Side-chain chemistry of a nanobody interface with a sea urchin lectin

The site considered here, on the BRA-3-like lectin of Diadema antillarum, poses a mixed chemical problem. Its helical and loop segments place aromatic and aliphatic side chains among many carboxylates, so a binder must cover nonpolar surface without stranding the neighbouring charges. All structures and outcomes below are computed, and none has been confirmed by experiment.

Target sequence: MSTTTWYEAFDFCDTLPPVQIGLEYRYPSLLVFESFVEFDFFVNEIASNNSSPSDSYWLNCNDLAVEGEWICLVDREGNTTQFRNWRTGEPNNWHNGVDGQDCGRSWYETFEYDDLFCDNNGKVKPACHVRVSP

Starting nanobody: EVQLVESGGGQVETGGSLRLSCQASGSLSSFIFMAWFRQRPGKEREFVATIKMGNGATTYGSSVKGRFTISRDNAKSTVYLQMNSLKPEDTAVYYCYAFKYKGKSWGQGTQVTVSS

In silico complex, binder last:
């Protein structure tokens, strides 16, 4: 996939058809991690086999409602996770004097979290996931 | 579920202007942000403009920045897209979009055609 804005990445994943997991159907959404186990699996088993070191992916995390209050969605139903894996110093709450960097992305090579302007295009790719709940 | 209804589309000459409206069936304050997307012939749907409901901050796609303005009227539960200096490449179906953490709403779209 080419790089997109966060808005386009979110829309792309939100429109994908459901995936059958066992006897259930699960709906894809934008990439998110609920634990270090999930993060490590993505880095070591998925990204290492399918990505270059320069790849960066949008996350289903933003502080669009209230600056500095980050929400990470795990599905299309509004459920959230408190899991975070910010790079040291992120999110840095930098502003262009009006508005800040409100959308989360994975960082190069480590895939730790960084914040970026949601309308940025040309740096970050979409990635979708399907929640596997216990 | 909130309903979104777009209006204001039509045909206009290059260099002309149009104003799109998107009326929501409920209060705009219930949304995190509202946006306009468009789908040009043979292309995937693309981001055009957003407005954050909490603070009114706006952003624009690079191809429309400086020409298009998103705005809102909370009393009328309506979001607008003022489109100026229109070009043939702006021809598309324009969709209104509203985001909540628990869901999303799309309008049915309104056609804008810019003749050369």

Residues are numbered sequentially along each chain, without an antibody numbering scheme. The starting design is the first running best, and each candidate is built on the running best of the moment.

1. The first candidate combines Y97M and F99W in the binder's CDR3, where Y97 grazes target F10 and F99 rests against it. This form is predicted to grip the target more tightly, and it becomes the running best. M97 makes no lasting contact, whereas W99 spans target F10, N62 and L73. Binder Y101 gives up its contacts with target N62, A65 and L73 but gains a backbone hydrogen bond with G78. The larger indole plausibly covers more nonpolar surface, although neither substitution is tested alone.

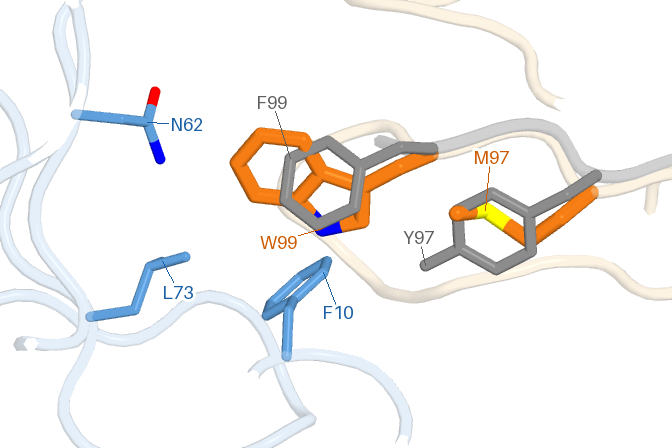
F99W and Y97M near target F10, N62 and L73, with old side chains in gray, new ones in orange and target residues in blue. Dashes in these pictures mark polar contacts in a single prediction; the text counts only contacts that most of the models share.

2. Next come F33L, G103R and K104N. Binder F33, in CDR1, lies against target W6, Y7, F10 and L64. In CDR3, G103 skims target R76, while K104 touches F10, hydrogen-bonds to its backbone and forms a salt bridge with D14. If these substitutions are introduced, the predicted verdict for binding is impairment. L33 retains only target L64, N104 loses the salt bridge, and R103 gains a backbone hydrogen bond with target R76 but brings like charges together. Any of these could contribute.

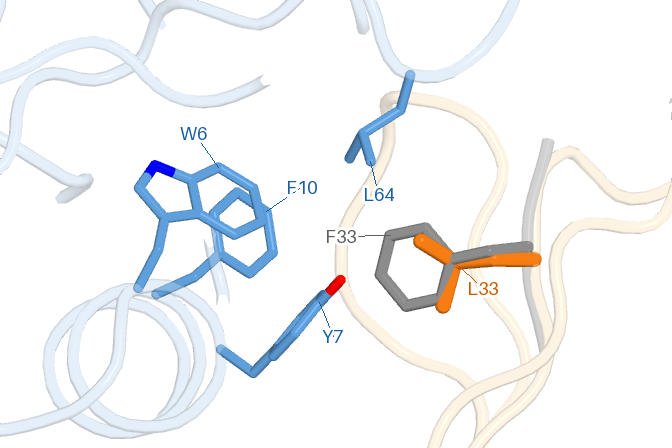
F33L beside target W6, Y7, F10 and L64.

3. K104R alone replaces the binder lysine that engages target F10 and D14. The variant is predicted to be a far weaker binder than the running best. R104 forms salt bridges with target D11 and D14 but leaves F10, and the bond between binder Y101 and target G78 disappears. In this sequence context, the arginine seems to gain its charge pairs at the expense of the loop's fit.

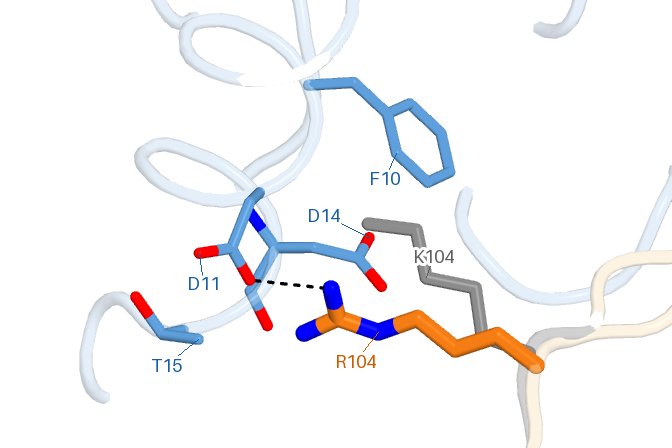
K104R beside target F10, D11, D14 and T15.

4. G103N adds a side chain to the CDR3 glycine that brushes target R76. We would expect binding to be weaker than the running best's. N103 finds no stable partner, and the hydrogen bonds from binder Y101 and K104 to the backbone of target G78 and F10, respectively, are lost. Glycine may permit a loop conformation that larger residues disfavor.

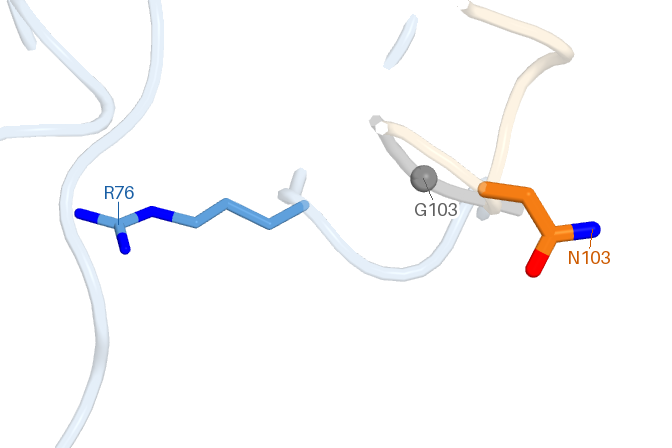
G103N near target R76.

5. I32N is paired with K104R. Binder I32, in CDR1, sits against target L64 and A65, and K104 engages F10 and D14. Predicted binding comes out far weaker than for the running best. The variant cannot be placed reliably on the target, so no new contacts can be read. K104R is already costly in this background, which leaves the share of I32N unknown.

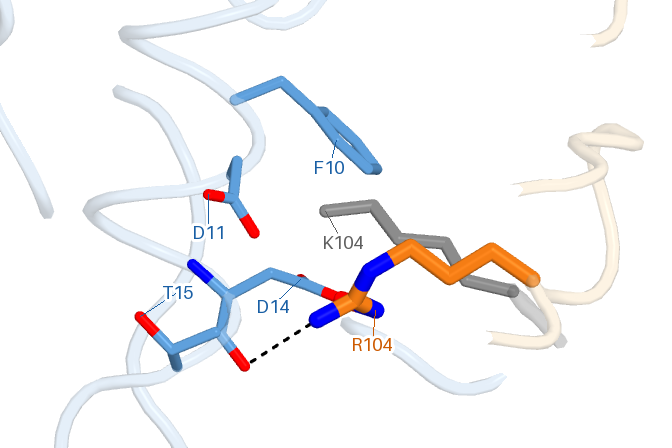
K104R with target F10, D11, D14 and T15.

6. T59R changes a CDR2 threonine that touches target D119. With it in place, predicted binding rises, and the candidate becomes the running best. R59 forms a salt bridge with target D119 and also lies against F117. Arginine probably suits this acidic loop region because it offers both a positive charge and the length to reach the neighbouring ring.

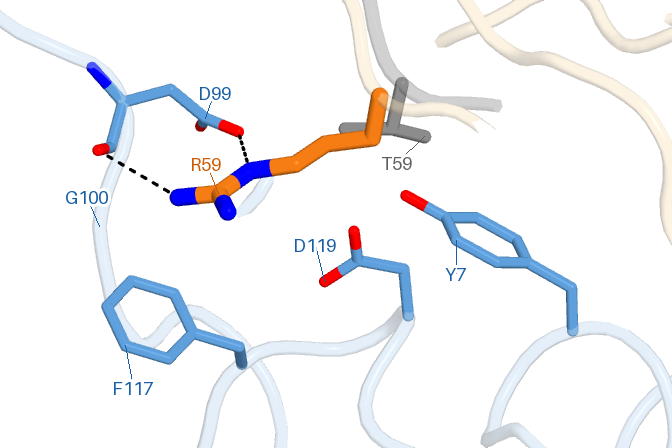
T59R among target Y7, D99, F117 and D119.

7. This candidate carries I32H, R59G and Y101F. Binder I32 contacts target L64 and A65, R59 holds F117 and D119, and Y101 touches I71 and bonds to the G78 backbone. This form is predicted to grip the target far less tightly. H32 keeps only target A65, G59 scarcely reaches D119, and F101 merely skims E77 and G78. Contacts erode in all three CDRs, so the loss cannot be assigned to one substitution.

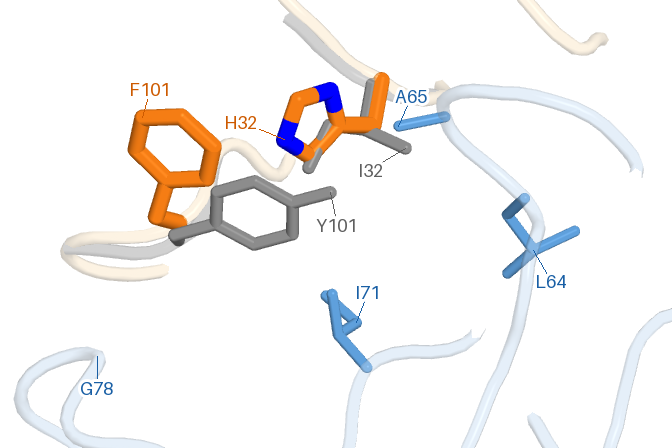
Y101F and I32H near target L64, A65, I71 and G78.

8. M97Y, K102S and K104R are made together in CDR3. Binder M97 has no persistent contact, K102 grazes target R76 and E77, and K104 engages F10 and D14. The predicted verdict is improvement, and all three are carried into the new running best. The restored Y97 brushes target F10, S102 remains peripheral, and W99 now reaches target W6. Unlike in candidate 3, R104 stays against target F10, while pairing with D14 and bonding to the R76 backbone. Its altered neighbours may allow this placement, but no substitution can be credited alone.

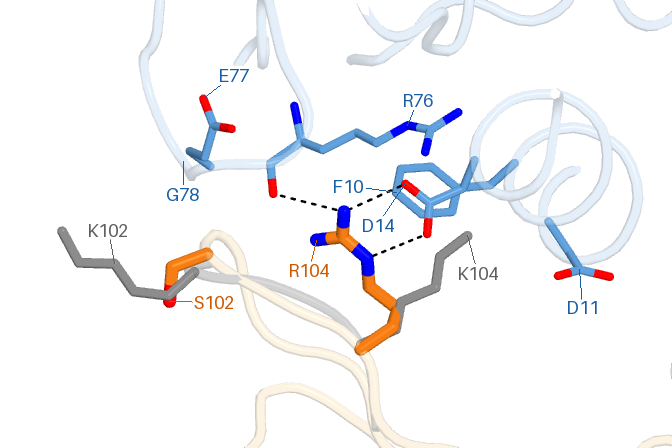
K104R and K102S near target F10, D11, D14, R76, E77 and G78.

9. F33Y, R59N and R104M follow. Binder F33 covers target W6, Y7 and L64. R59 touches target F117 and now pairs with both D99 and D119, while R104 engages F10, D14 and R76. The variant is predicted to be a far weaker binder than the running best, and no dependable arrangement of the complex emerges. Removing both arginines from an acidic surface is a plausible cause, though the hydroxyl added at position 33 may also matter.

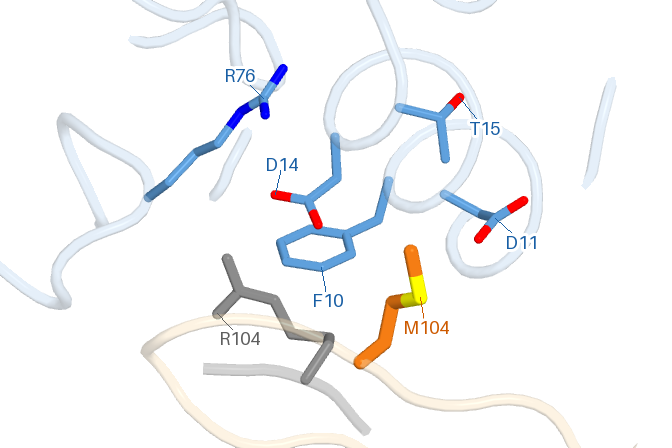
R104M with target F10, D11, D14, T15 and R76.

10. Y97R and G103K replace binder residues that only graze target F10 and R76, respectively. We would expect binding to be far weaker than the running best's. R97 forms salt bridges with target D11 and D14, while K103 finds no partner. Meanwhile, binder W99 loses target W6, R104 loses F10, and Y101 loses its bond to G78. The added charge pairs apparently do not compensate for a disturbed CDR3, and the loss of the glycine may share responsibility.

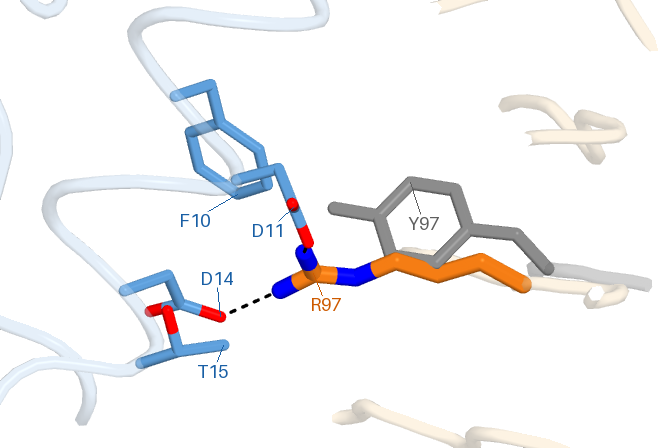
Y97R beside target F10, D11, D14 and T15.

11. Y97F removes the hydroxyl from the binder tyrosine at the edge of target F10. Predicted binding comes out weaker than for the running best. F97 sits more firmly against F10, yet the same W99, R104 and Y101 contacts vanish as in candidate 10, and R104 approaches the like charge of target R76. Position 97 seems to influence how its neighbours settle, although the contacts do not reveal the hydroxyl's role.

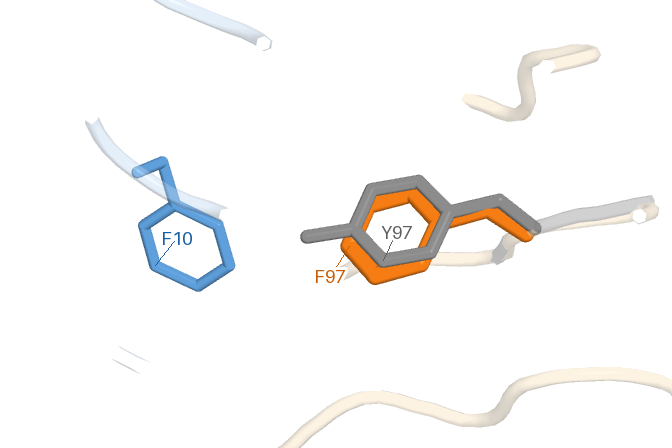
Y97F beside target F10.

12. R59T, K100S and Y101F are combined. Binder R59 engages target D99, F117 and D119, K100 has no regular partner, and Y101 touches I71 and L73 and bonds to G78. With these in place, predicted binding falls steeply. T59 retains only a contact with target D119, and S100 is likewise unengaged. F101 lies against target A65, I71 and L73 but lacks the backbone bond to G78. The lost salt bridges probably contribute, though the effects are not separated.

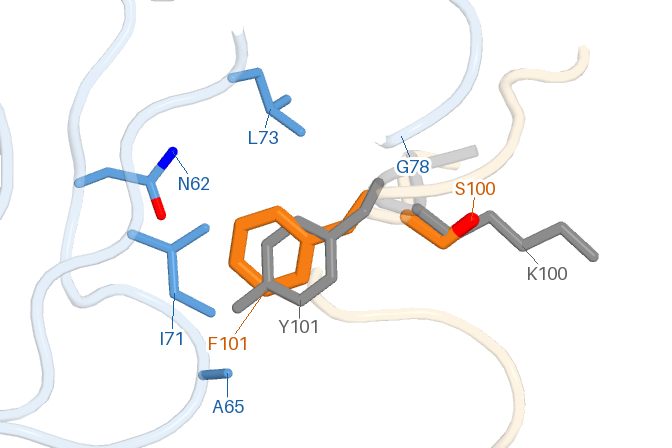
Y101F and K100S near target N62, A65, I71, L73 and G78.

13. R59N alone replaces the binder arginine that engages target D99, F117 and D119. This form is predicted to grip the target less tightly. N59 still touches D119 but loses F117 and the salt bridges, and a new hydrogen bond from binder T50 to target Y7 does not make up the difference. Together with candidate 6, this suggests that a short, neutral side chain lacks the reach and charge this position favors.

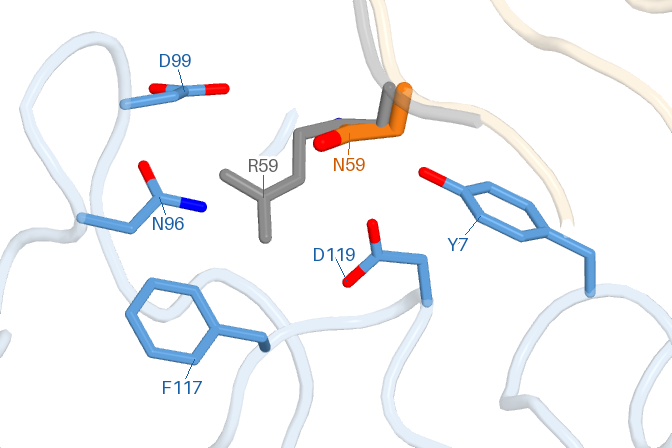
R59N among target Y7, N96, D99, F117 and D119.

14. I32Y, Y101D and R104G alter the binder's contacts with target L64 and A65, with I71, L73 and G78, and with F10, D14 and R76, respectively. The predicted verdict is severe impairment, and the variant has no trustworthy placement on the target. An aspartate facing nonpolar residues and the loss of the arginine are both plausible liabilities, while the effect of the bulkier Y32 is unresolved.

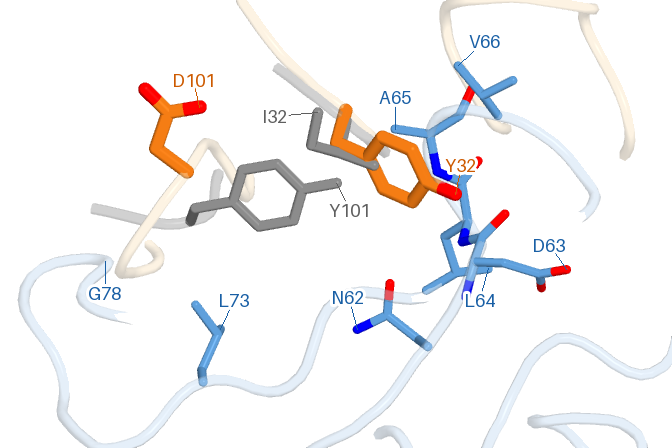
Y101D and I32Y, laid onto the earlier design's pose, near target N62, L64, A65, L73 and G78.

15. I32T alone changes the binder isoleucine against target L64 and A65. The variant is predicted to be essentially no different in binding from the running best, which is retained. T32 keeps both neighbours, and binder Y101 gains contacts with target N62 and A65, including a hydrogen bond to N62. Threonine shares isoleucine's β-branching, which may be enough to preserve the fit.

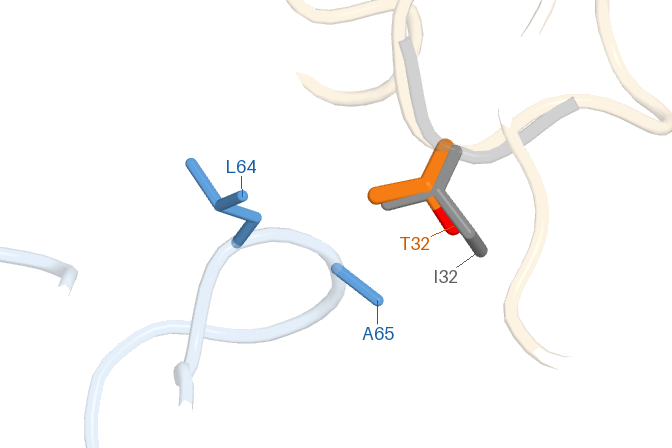
I32T beside target L64 and A65.

16. R59T is paired with S102Y. Binder R59 engages target D99, F117 and D119, while S102 skims R76, E77 and G78. We would expect binding to be weaker than the running best's. T59 touches only D119, Y102 makes no firmer contact than serine, and binder Y101 loses its bond to target G78. The result fits the preference for arginine at position 59, although the effect of S102Y is not isolated.

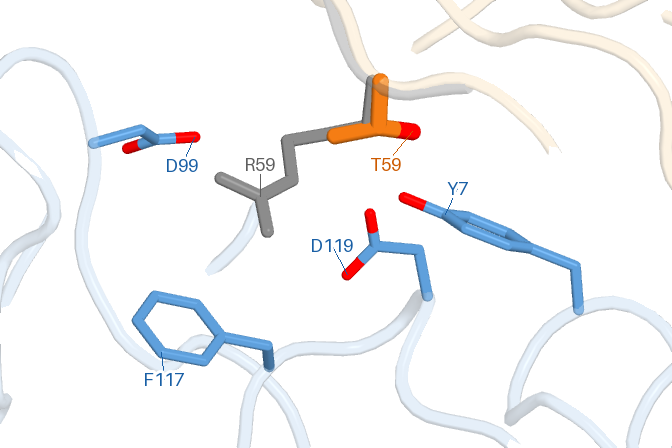
R59T among target Y7, D99, F117 and D119.

17. I32N accompanies K52R. Binder I32 meets target L64 and A65, and K52, in CDR2, touches L64 and pairs with target D102. Predicted binding comes out far weaker than for the running best. R52 keeps those partners and adds a salt bridge to target E67 and a hydrogen bond to the L64 backbone, whereas N32 loses L64. The polar amide may suit this nonpolar patch poorly, but a cost from the arginine cannot be excluded.

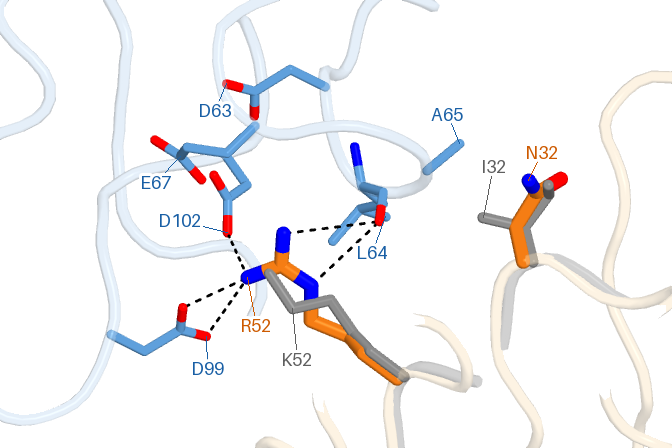
K52R and I32N near target L64, A65, E67, D99 and D102.

The best design overall is candidate 8, which is predicted to bind far more strongly than the starting nanobody. It carries T59R, F99W, K102S and K104R, with position 97 returned to tyrosine.

Final sequence: EVQLVESGGGQVETGGSLRLSCQASGSLSSFIFMAWFRQRPGKEREFVATIKMGNGATRYGSSVKGRFTISRDNAKSTVYLQMNSLKPEDTAVYYCYAWKYSGRSWGQGTQVTVSS

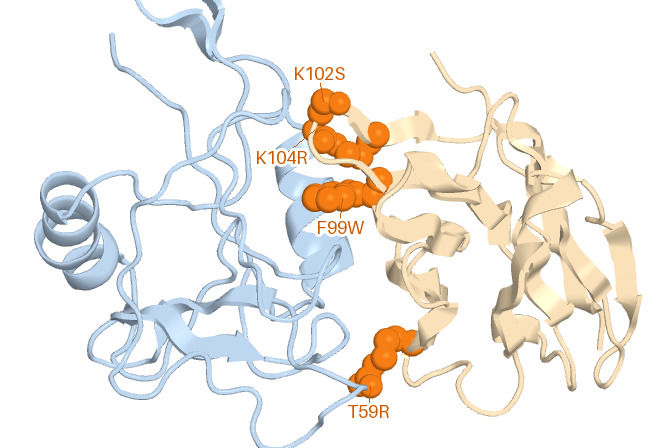
The final complex, with the target in pale blue, the binder in pale orange and the side chains that differ from the start as orange spheres.

For this target, the predictions favor an aromatic centre flanked by well-placed positive charges. Binder F33, W99 and Y101 cover target W6, Y7, F10, L64, I71 and L73, supported by framework F37 and F47, which are never varied. At binder position 32, a β-branched isoleucine or threonine suits target L64 and A65. The clearest single preference is for arginine at binder position 59, reaching target D99, F117 and D119. Binder K52 and R45 pair with target D102 and D11, respectively. Position 104 appears to need a cation that reaches target D14 while staying against F10, with arginine favored only in the design that also carries Y97, S102 and R59.

The predictions argue against shortening and neutralizing R59, replacing G103, or exchanging Y97 for phenylalanine. They also caution against adding salt bridges for their own sake, since several candidates gain them and still lose predicted affinity. Many of the less favored candidates lose the backbone bond between binder Y101 and target G78, which suggests that the shape of CDR3 is worth preserving as carefully as its charges.